The target is a DUF1828 domain-containing protein from Companilactobacillus.

Target sequence: MTSIANDKKKRESKMDNDSYLTFPFEMGTLKEIKIRKIISGDQISLTDDGKVVRELILAGIGLNQVQECATKFGVDFDNQTLTITTDIDHVKMAKDKILQTMLLLATR

Starting minibinder sequence: MSIPEEVKEIVDALMKGEITADEAGEMVKGEDEKFLKAAVKRLKKVLKRKDLTPEVRLALIKFLTAVANLAFELEERRKRQ

Predicted complex (target, then binder):
């Protein structure tokens, strides 16, 4: 974070826009997948805020199926919400893991 | 060759193990949203098959993830116009 903050105004706007990762994929009633990015110190959390999980449940996916798949990809499933927390150097890998969890469950 | 035929060739090669998911992802870099949507459609159909081995299923999911990442990159570029 600190090493890339030299373009302050542009980065501040980009950080605001980068709070959500939006993927143009429909899932149940969702017109697109939104993943919330939360930055806390040197850690980054990616989460569906429970919205993707809710669509999966409405589609008939069981909570134990969600937990089993999340565990396989190293994604936390708690309070009906998918979350993965990582350091800044592994954000791309974490993004892949939470997407793979969602997509495997949605394409069962 | 048409977009559906081109997508099918990539997916078939991936399922046969002739290319990796990373190679499939590289083959579709630079494609537009129409191509990426066709790839998603094909992958969703193939992933419903009950005869997929775990190895093939994982490769298909990895490729689907790569397609999703490319779609995200295209959306980010539109925001910066």
């Amino acid at each position: 974070m600190t090493s890339i903050a030299n373009d302050k105004k542009k980065r501040e706007s980009k950080m605001d826009n980068d709070s959500y990762l939006t993927f143009p994929f429909e899932m149940g009633t969702l017109k697109e997948i939104k993943i919330r990015k939360i930055i806390s110190g040197d850690q980054i959390s990616l989460t569906d805020d429970g919205k993707v999980v809710r669509e999966l449940i409405l589609a008939g996916i069981g909570l134990n199926q969600v937990q089993e798949c999340a565990t396989k990809f190293g994604v936390d499933f708690d309070n009906q919400t998918l979350t993965i927390t990582t350091d800044i150097d592994h954000v791309k890998m974490a993004k892949d893991k939470i997407l793979q969890t969602m997509l495997l469950l949605a394409t069962r | 060759m048409s977009i559906p035929e081109e997508v099918k060739e990539i997916v078939d090669a991936l399922m046969k193990g002739e290319i990796t998911a990373d190679e499939a992802g590289e083959m579709v870099k630079g494609e537009d949203e129409k191509f990426l949507k066709a790839a998603v459609k094909r992958l969703k159909k193939v992933l419903k098959r009950k005869d997929l081995t775990p190895e093939v299923r994982l490769a298909l999911i990895k490729f689907l993830t790569a397609v999703a990442n490319l779609a995200f990159e295209l959306e980010e570029r539109r925001k910066r116009q």

All structures and binding outcomes described here are computed predictions, and none has been measured.

Problem: What happens when L47A shortens a leucine in the binder's third helix?

Solution: Predicted binding is essentially unchanged, so the starting design remains the current lead. Ala47 touches the target's Thr107 just as Leu47 does. The binder's Lys48 and Ile61 also reach that threonine, while its Ala71 and Phe72 lose contact with target Pro24 and Leu21, respectively. The full leucine side chain seems dispensable here.

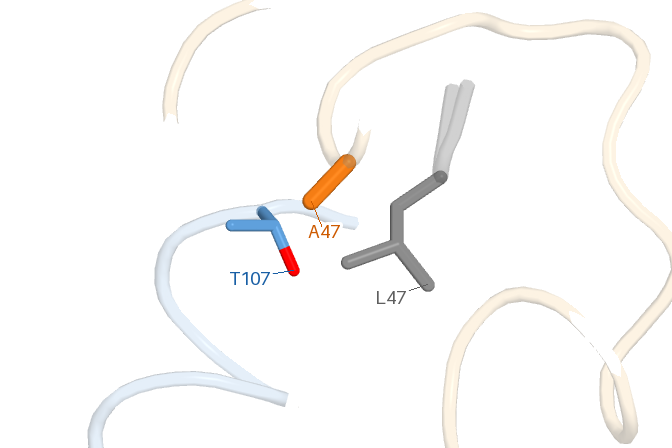
Close-up of L47A, with the old side chain in gray, the new one in orange and the target's Thr107 in blue. Each close-up shows one of several predicted models, with close polar atoms joined by dashes; the discussion ignores those that don't recur across predictions.

Problem: How does the design respond to E75R, a charge reversal in its fourth helix?

Solution: The variant is a far better predicted binder and becomes the current lead. Glu75 has no lasting contact with the target, whereas Arg75 forms a salt bridge with the target's Glu32. The gain probably comes from placing a long, positive side chain within reach of an acidic group that glutamate could only repel.

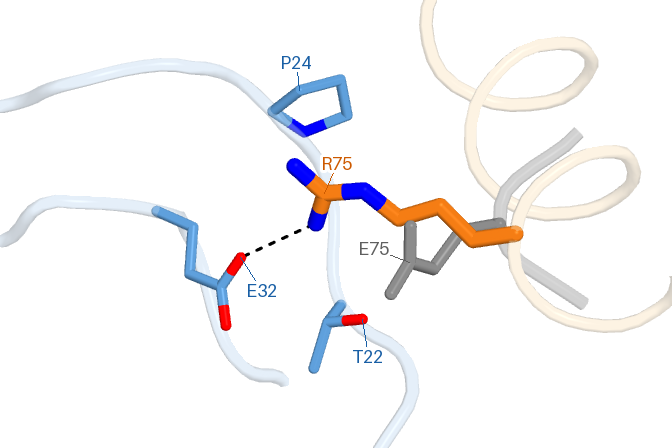
The E75R mutation, shown with target residues Thr22, Pro24 and Glu32.

Problem: With Arg75 in place, what does L47Y do by bringing an aromatic ring to the third helix?

Solution: It is predicted to impair binding and is not kept. Tyr47 retains the contact with target Thr107, and also touches target Leu103 and hydrogen-bonds to its backbone. Other contacts form around target Pro24 and Phe25, but the binder's Arg57, Thr65 and Ala71 part from target Leu104, Gln100 and Pro24, respectively. Accommodating the ring may cost more than its new contacts return.

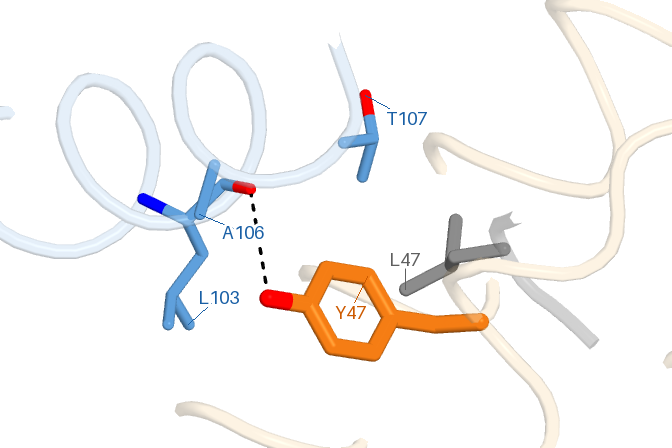
L47Y beside the target's Leu103, Ala106 and Thr107.

Problem: What is the effect of A68S, which adds a hydroxyl group in the binder's fourth helix?

Solution: This variant is a poorer predicted binder than the current lead, so Ala68 stays. Both alanine and serine rest against the target's Phe23, and the variant gains a hydrogen bond from binder Arg75 to target Thr22. A likely drawback is that the hydroxyl gives up some water beside the nonpolar ring without finding a partner of its own.

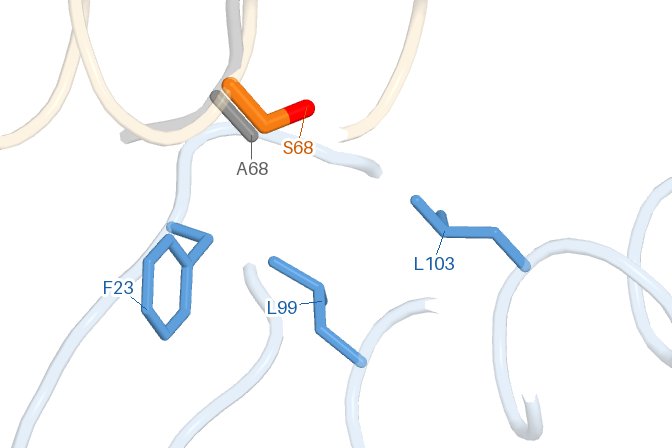
A68S with the target's Phe23, Leu99 and Leu103.

Problem: Does it matter if L47I exchanges the third-helix leucine for its isomer?

Solution: Yes, the mutation is predicted to impair binding severely, and Leu47 is retained. Ile47 still touches the target's Thr107, so the contacts do not explain the drop. Isoleucine branches close to the backbone, which may fit this helical site less well than leucine or alanine.

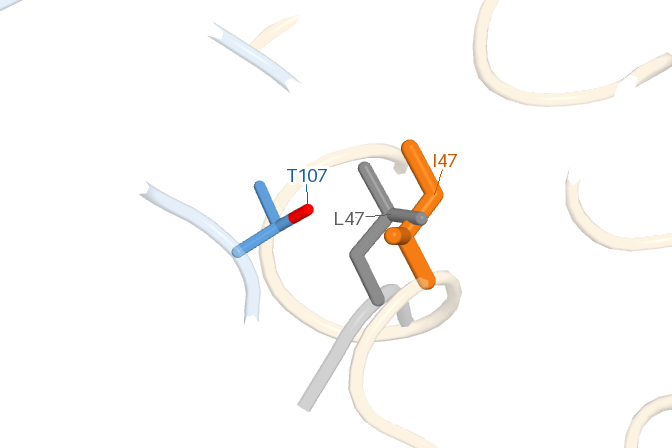
L47I next to target residue Thr107.

Problem: How does R57W, trading arginine for tryptophan in the fourth helix, compare with the current lead?

Solution: It gives a much poorer predicted binder and is set aside. Trp57 lies against the target's Leu104, as the arginine does. However, binder Ile61 loses target Gln100 and Leu103, and binder Leu64 loses target Phe25, while the binder's Glu33 and Lys37 pick up target Pro24. The bulky ring may shift the helix enough to loosen the central hydrophobic contacts.

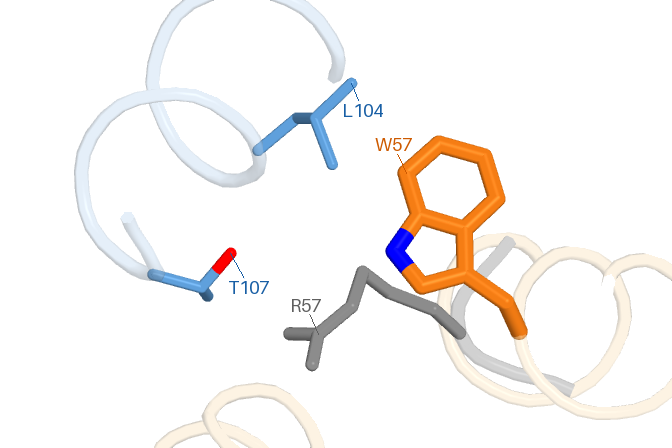
The R57W mutation with Leu104 and Thr107 of the target.

Problem: What follows when N69Q lengthens an amide side chain in the fourth helix?

Solution: The extra length is predicted to impair binding, and the current lead stands. Asn69 hydrogen-bonds to the target's Asp96, but Gln69 leans on target Phe23 instead, and the binder's Thr65 also loses touch with Asp96. A polar amide beside an aromatic ring is apparently inadequate compensation for these losses.

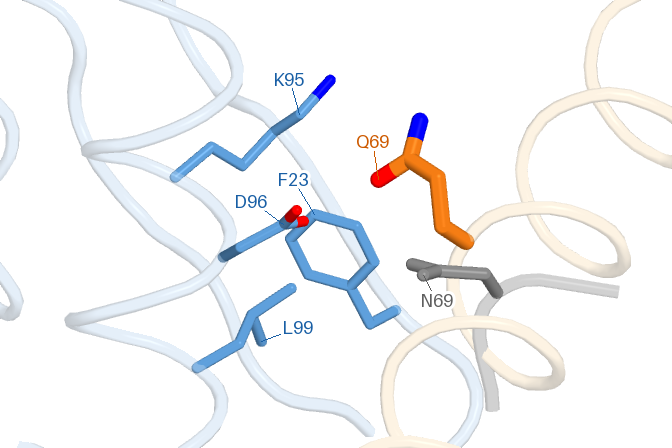
N69Q among target residues Phe23, Lys95, Asp96 and Leu99.

Problem: What does L64N do by putting a polar amide in place of a fourth-helix leucine?

Solution: The result is a far poorer predicted binder, which is dropped. Leu64 sits against the target's Phe25 and Leu103, both hydrophobic. With Asn64, no reliable bound arrangement emerges, so its contacts cannot be described. A short polar side chain is plausibly a poor match for this oily patch.

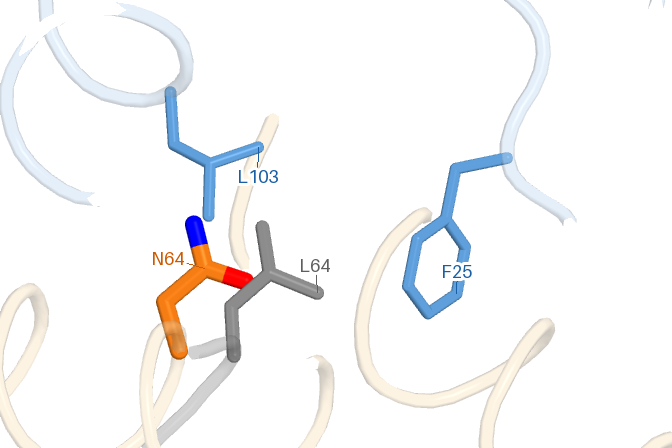
The site of L64N, with the target's Phe25 and Leu103.

Problem: And if the same position receives a flexible, nonpolar side chain through L64M?

Solution: Methionine is also predicted to impair binding, so Leu64 remains. Met64 preserves the contacts with target Phe25 and Leu103, but its neighbors rearrange. The binder's Ala68 moves from target Phe23 to Phe25, and its Lys44 and Phe72 lose target Phe25 and Thr22, respectively. This suggests that shape matters here along with hydrophobicity.

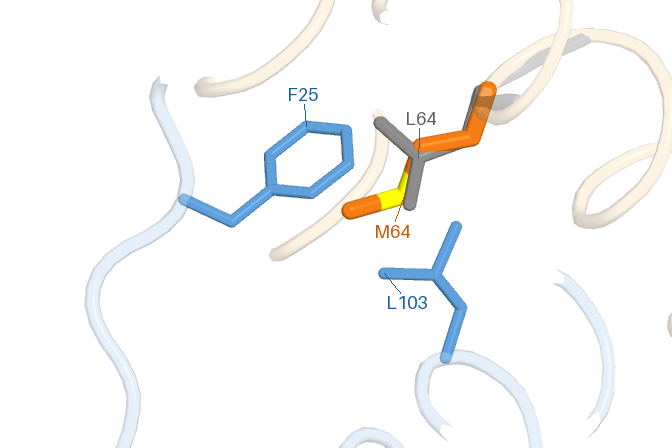
L64M alongside target residues Phe25 and Leu103.

Problem: How does T65D, which introduces a negative charge into the fourth helix, fare?

Solution: The variant is a poorer predicted binder and is not carried forward. Thr65 touches the target's Asp96, Leu99 and Gln100. Asp65 gains a hydrogen bond to Gln100, but it loses Leu99 and brings its charge close to that of Asp96. Repulsion between the acids, together with the lost nonpolar contact, probably outweighs the new bond.

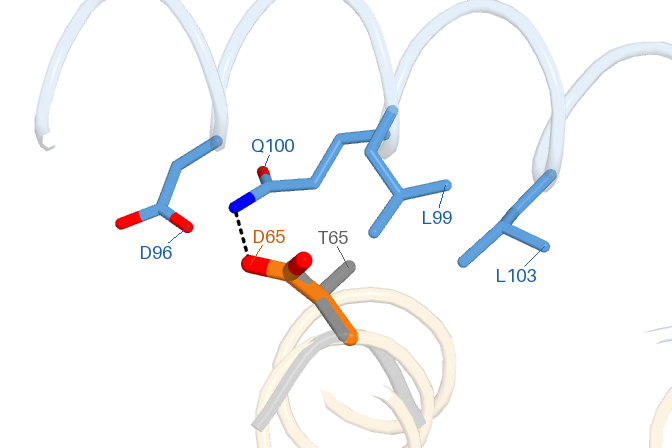
T65D with the target's Asp96, Leu99, Gln100 and Leu103.

Problem: What changes when R75H puts histidine at binder position 75?

Solution: This mutation is predicted to impair binding sharply, and Arg75 is kept. The salt bridge to target Glu32 disappears, leaving His75 only grazing target Thr22. The binder's Thr65 and Ala68 also lose target Leu99 and Phe23, respectively. Histidine is shorter and mostly uncharged at neutral pH, which supports the idea that this site needs reach and positive charge.

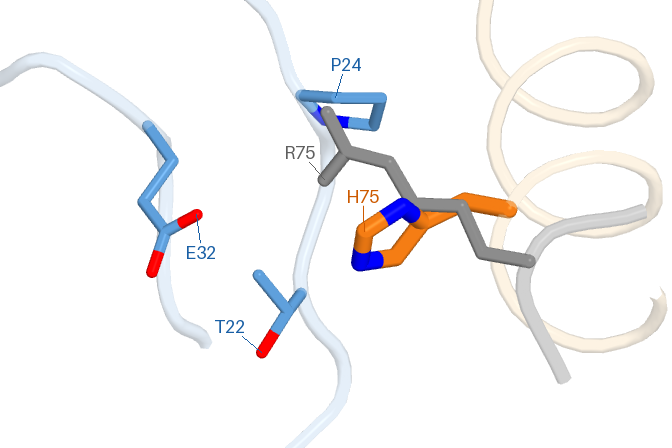
R75H shown with Thr22, Pro24 and Glu32 of the target.

Problem: What comes of N69I, which replaces the fourth-helix asparagine with a hydrophobic residue?

Solution: It is predicted to improve binding, and the current lead now carries both E75R and N69I. Ile69 gives up the hydrogen bond to target Asp96 and nestles against target Phe23 and Leu99, while binder Arg75 adds a hydrogen bond to target Thr22. Glutamine also reaches Phe23 yet fares worse, so the benefit probably lies in meeting this surface with a wholly nonpolar side chain.

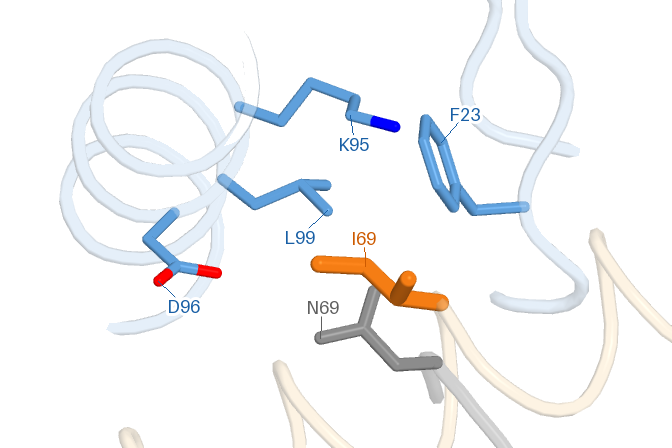
N69I with target residues Phe23, Lys95, Asp96 and Leu99.

Problem: On this background, how does the fourth-helix mutation R57F turn out?

Solution: The variant is a far poorer predicted binder, so Arg57 stays. In the current lead, this arginine touches target Leu104 and hydrogen-bonds to both the backbone and side chain of target Thr107. Phe57 touches the target's Leu104, Thr107 and Arg108 but cannot make those bonds, and binder Ile69 loses target Phe23. Taken with tryptophan, this suggests that a ring cannot replace arginine's flexibility and polar tip.

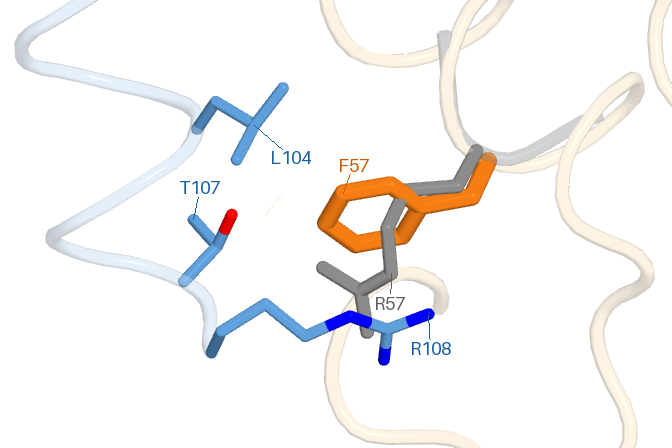
R57F beside the target's Leu104, Thr107 and Arg108.

Problem: What happens when F72Q exchanges an aromatic ring in the fourth helix for an amide?

Solution: A better predicted binder results, and F72Q joins E75R and N69I in the current lead. Gln72 keeps the phenylalanine's contacts with target Leu21, Thr22 and Phe23 and adds a hydrogen bond to target Lys95. That lysine also gains a salt bridge with binder Glu73 and a contact with binder Ile69, while binder Lys44 hydrogen-bonds to the backbone of target Glu26. The new polar network seems to outweigh the lost contacts of binder Leu58, Ile69 and Arg75 with target Phe73, Phe23 and Thr22, respectively.

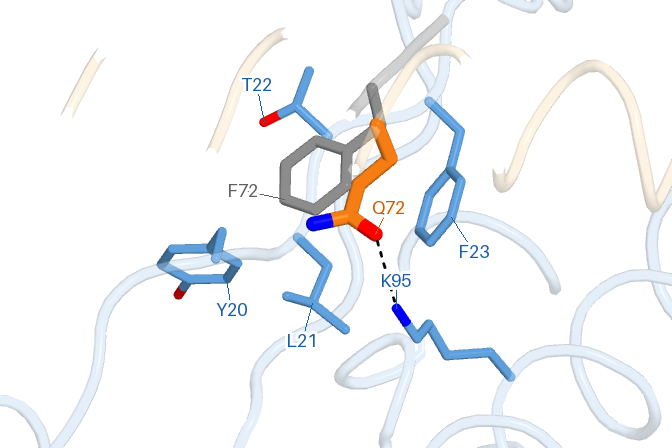
F72Q with the target's Tyr20, Leu21, Thr22, Phe23 and Lys95.

Problem: How does the current lead respond to a positive charge at position 64, through L64K?

Solution: Lysine is predicted to impair binding and is not adopted. Lys64 still touches target Leu103 but no longer meets target Phe25. The binder's Lys44 also leaves Phe25 and swaps its hydrogen bond to the backbone of target Glu26 for a salt bridge with that residue. Binder Val40 reaches target Pro24 and Phe25, apparently without offsetting the cost of a charge at this hydrophobic patch.

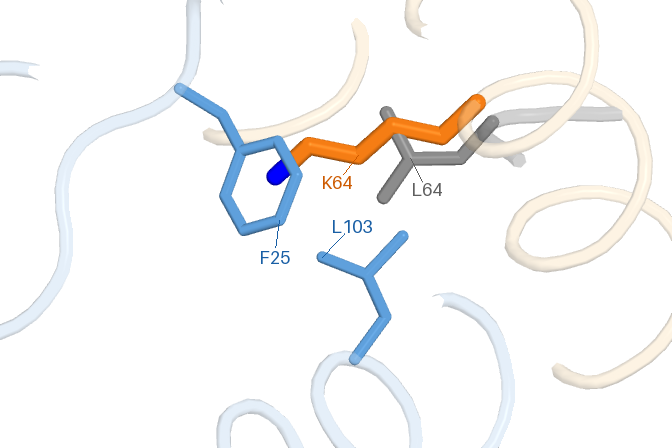
L64K near Phe25 and Leu103 of the target.

Problem: What about L64V, which places a smaller hydrophobic residue there?

Solution: The variant is neither a better nor a poorer predicted binder, so the current lead keeps Leu64. Val64 touches target Phe25 but not Leu103. The binder's Val40 gains Phe25, and its Lys44 trades a hydrogen bond to the backbone of target Glu26 for one to that of target Pro24, plus a salt bridge with Glu26. Binder Leu47 and Ala68 lose target Thr107 and Phe23, respectively. Gains and losses appear to balance.

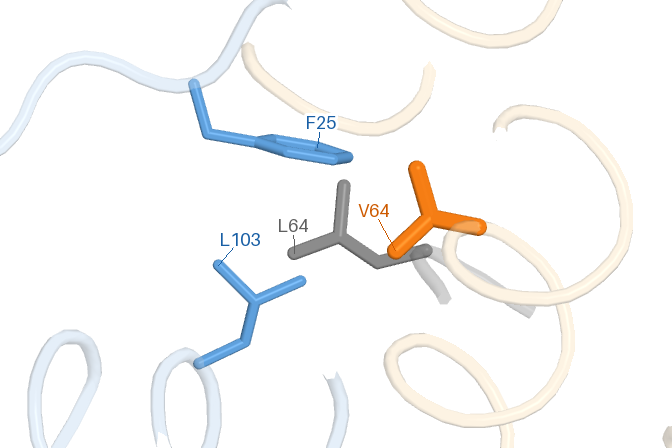
L64V with the target's Phe25 and Leu103.

The best design overall combines N69I, F72Q and E75R. It is a far better predicted binder than the starting design, and its interface is modelled with confidence.

Final sequence: MSIPEEVKEIVDALMKGEITADEAGEMVKGEDEKFLKAAVKRLKKVLKRKDLTPEVRLALIKFLTAVAILAQELRERRKRQ

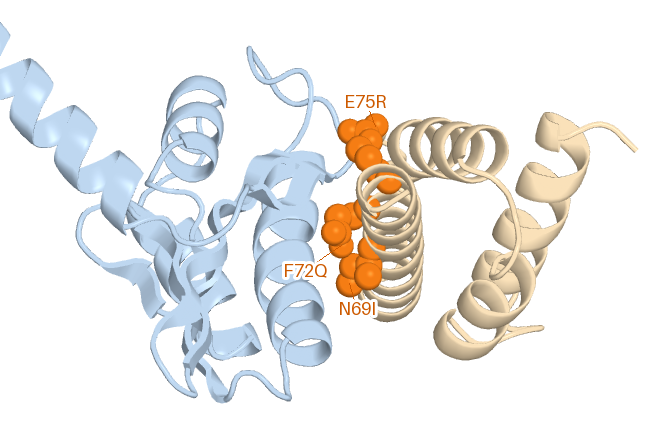
The whole final complex, with the target in pale blue, the binder in pale orange and the side chains changed by N69I, F72Q and E75R as orange spheres.

Against this target, the predictions favor a binder whose fourth helix carries most of the interface. Its Leu58, Ile61, Leu64, Thr65, Ala68 and Ile69 cover a largely hydrophobic surface that includes the target's Phe23, Phe25, Leu99, Leu103 and Leu104. Among the residues tried, leucine or valine suits binder position 64, threonine 65, alanine 68 and isoleucine 69. In the third helix, position 47 accepts leucine or alanine.

Around this center, the predictions favor long polar side chains with specific partners: binder Arg57 for target Thr107, binder Gln72 and Glu73 for target Lys95, and especially binder Arg75 for target Glu32.

They disfavor aromatic rings at binder position 57, tyrosine or isoleucine at 47, and asparagine, lysine or methionine at 64. The same goes for aspartate at 65, serine at 68, glutamine at 69, and histidine or glutamate at 75. An added contact or hydrogen bond is not enough by itself to improve predicted binding, so each should be weighed against what the rest of the interface loses.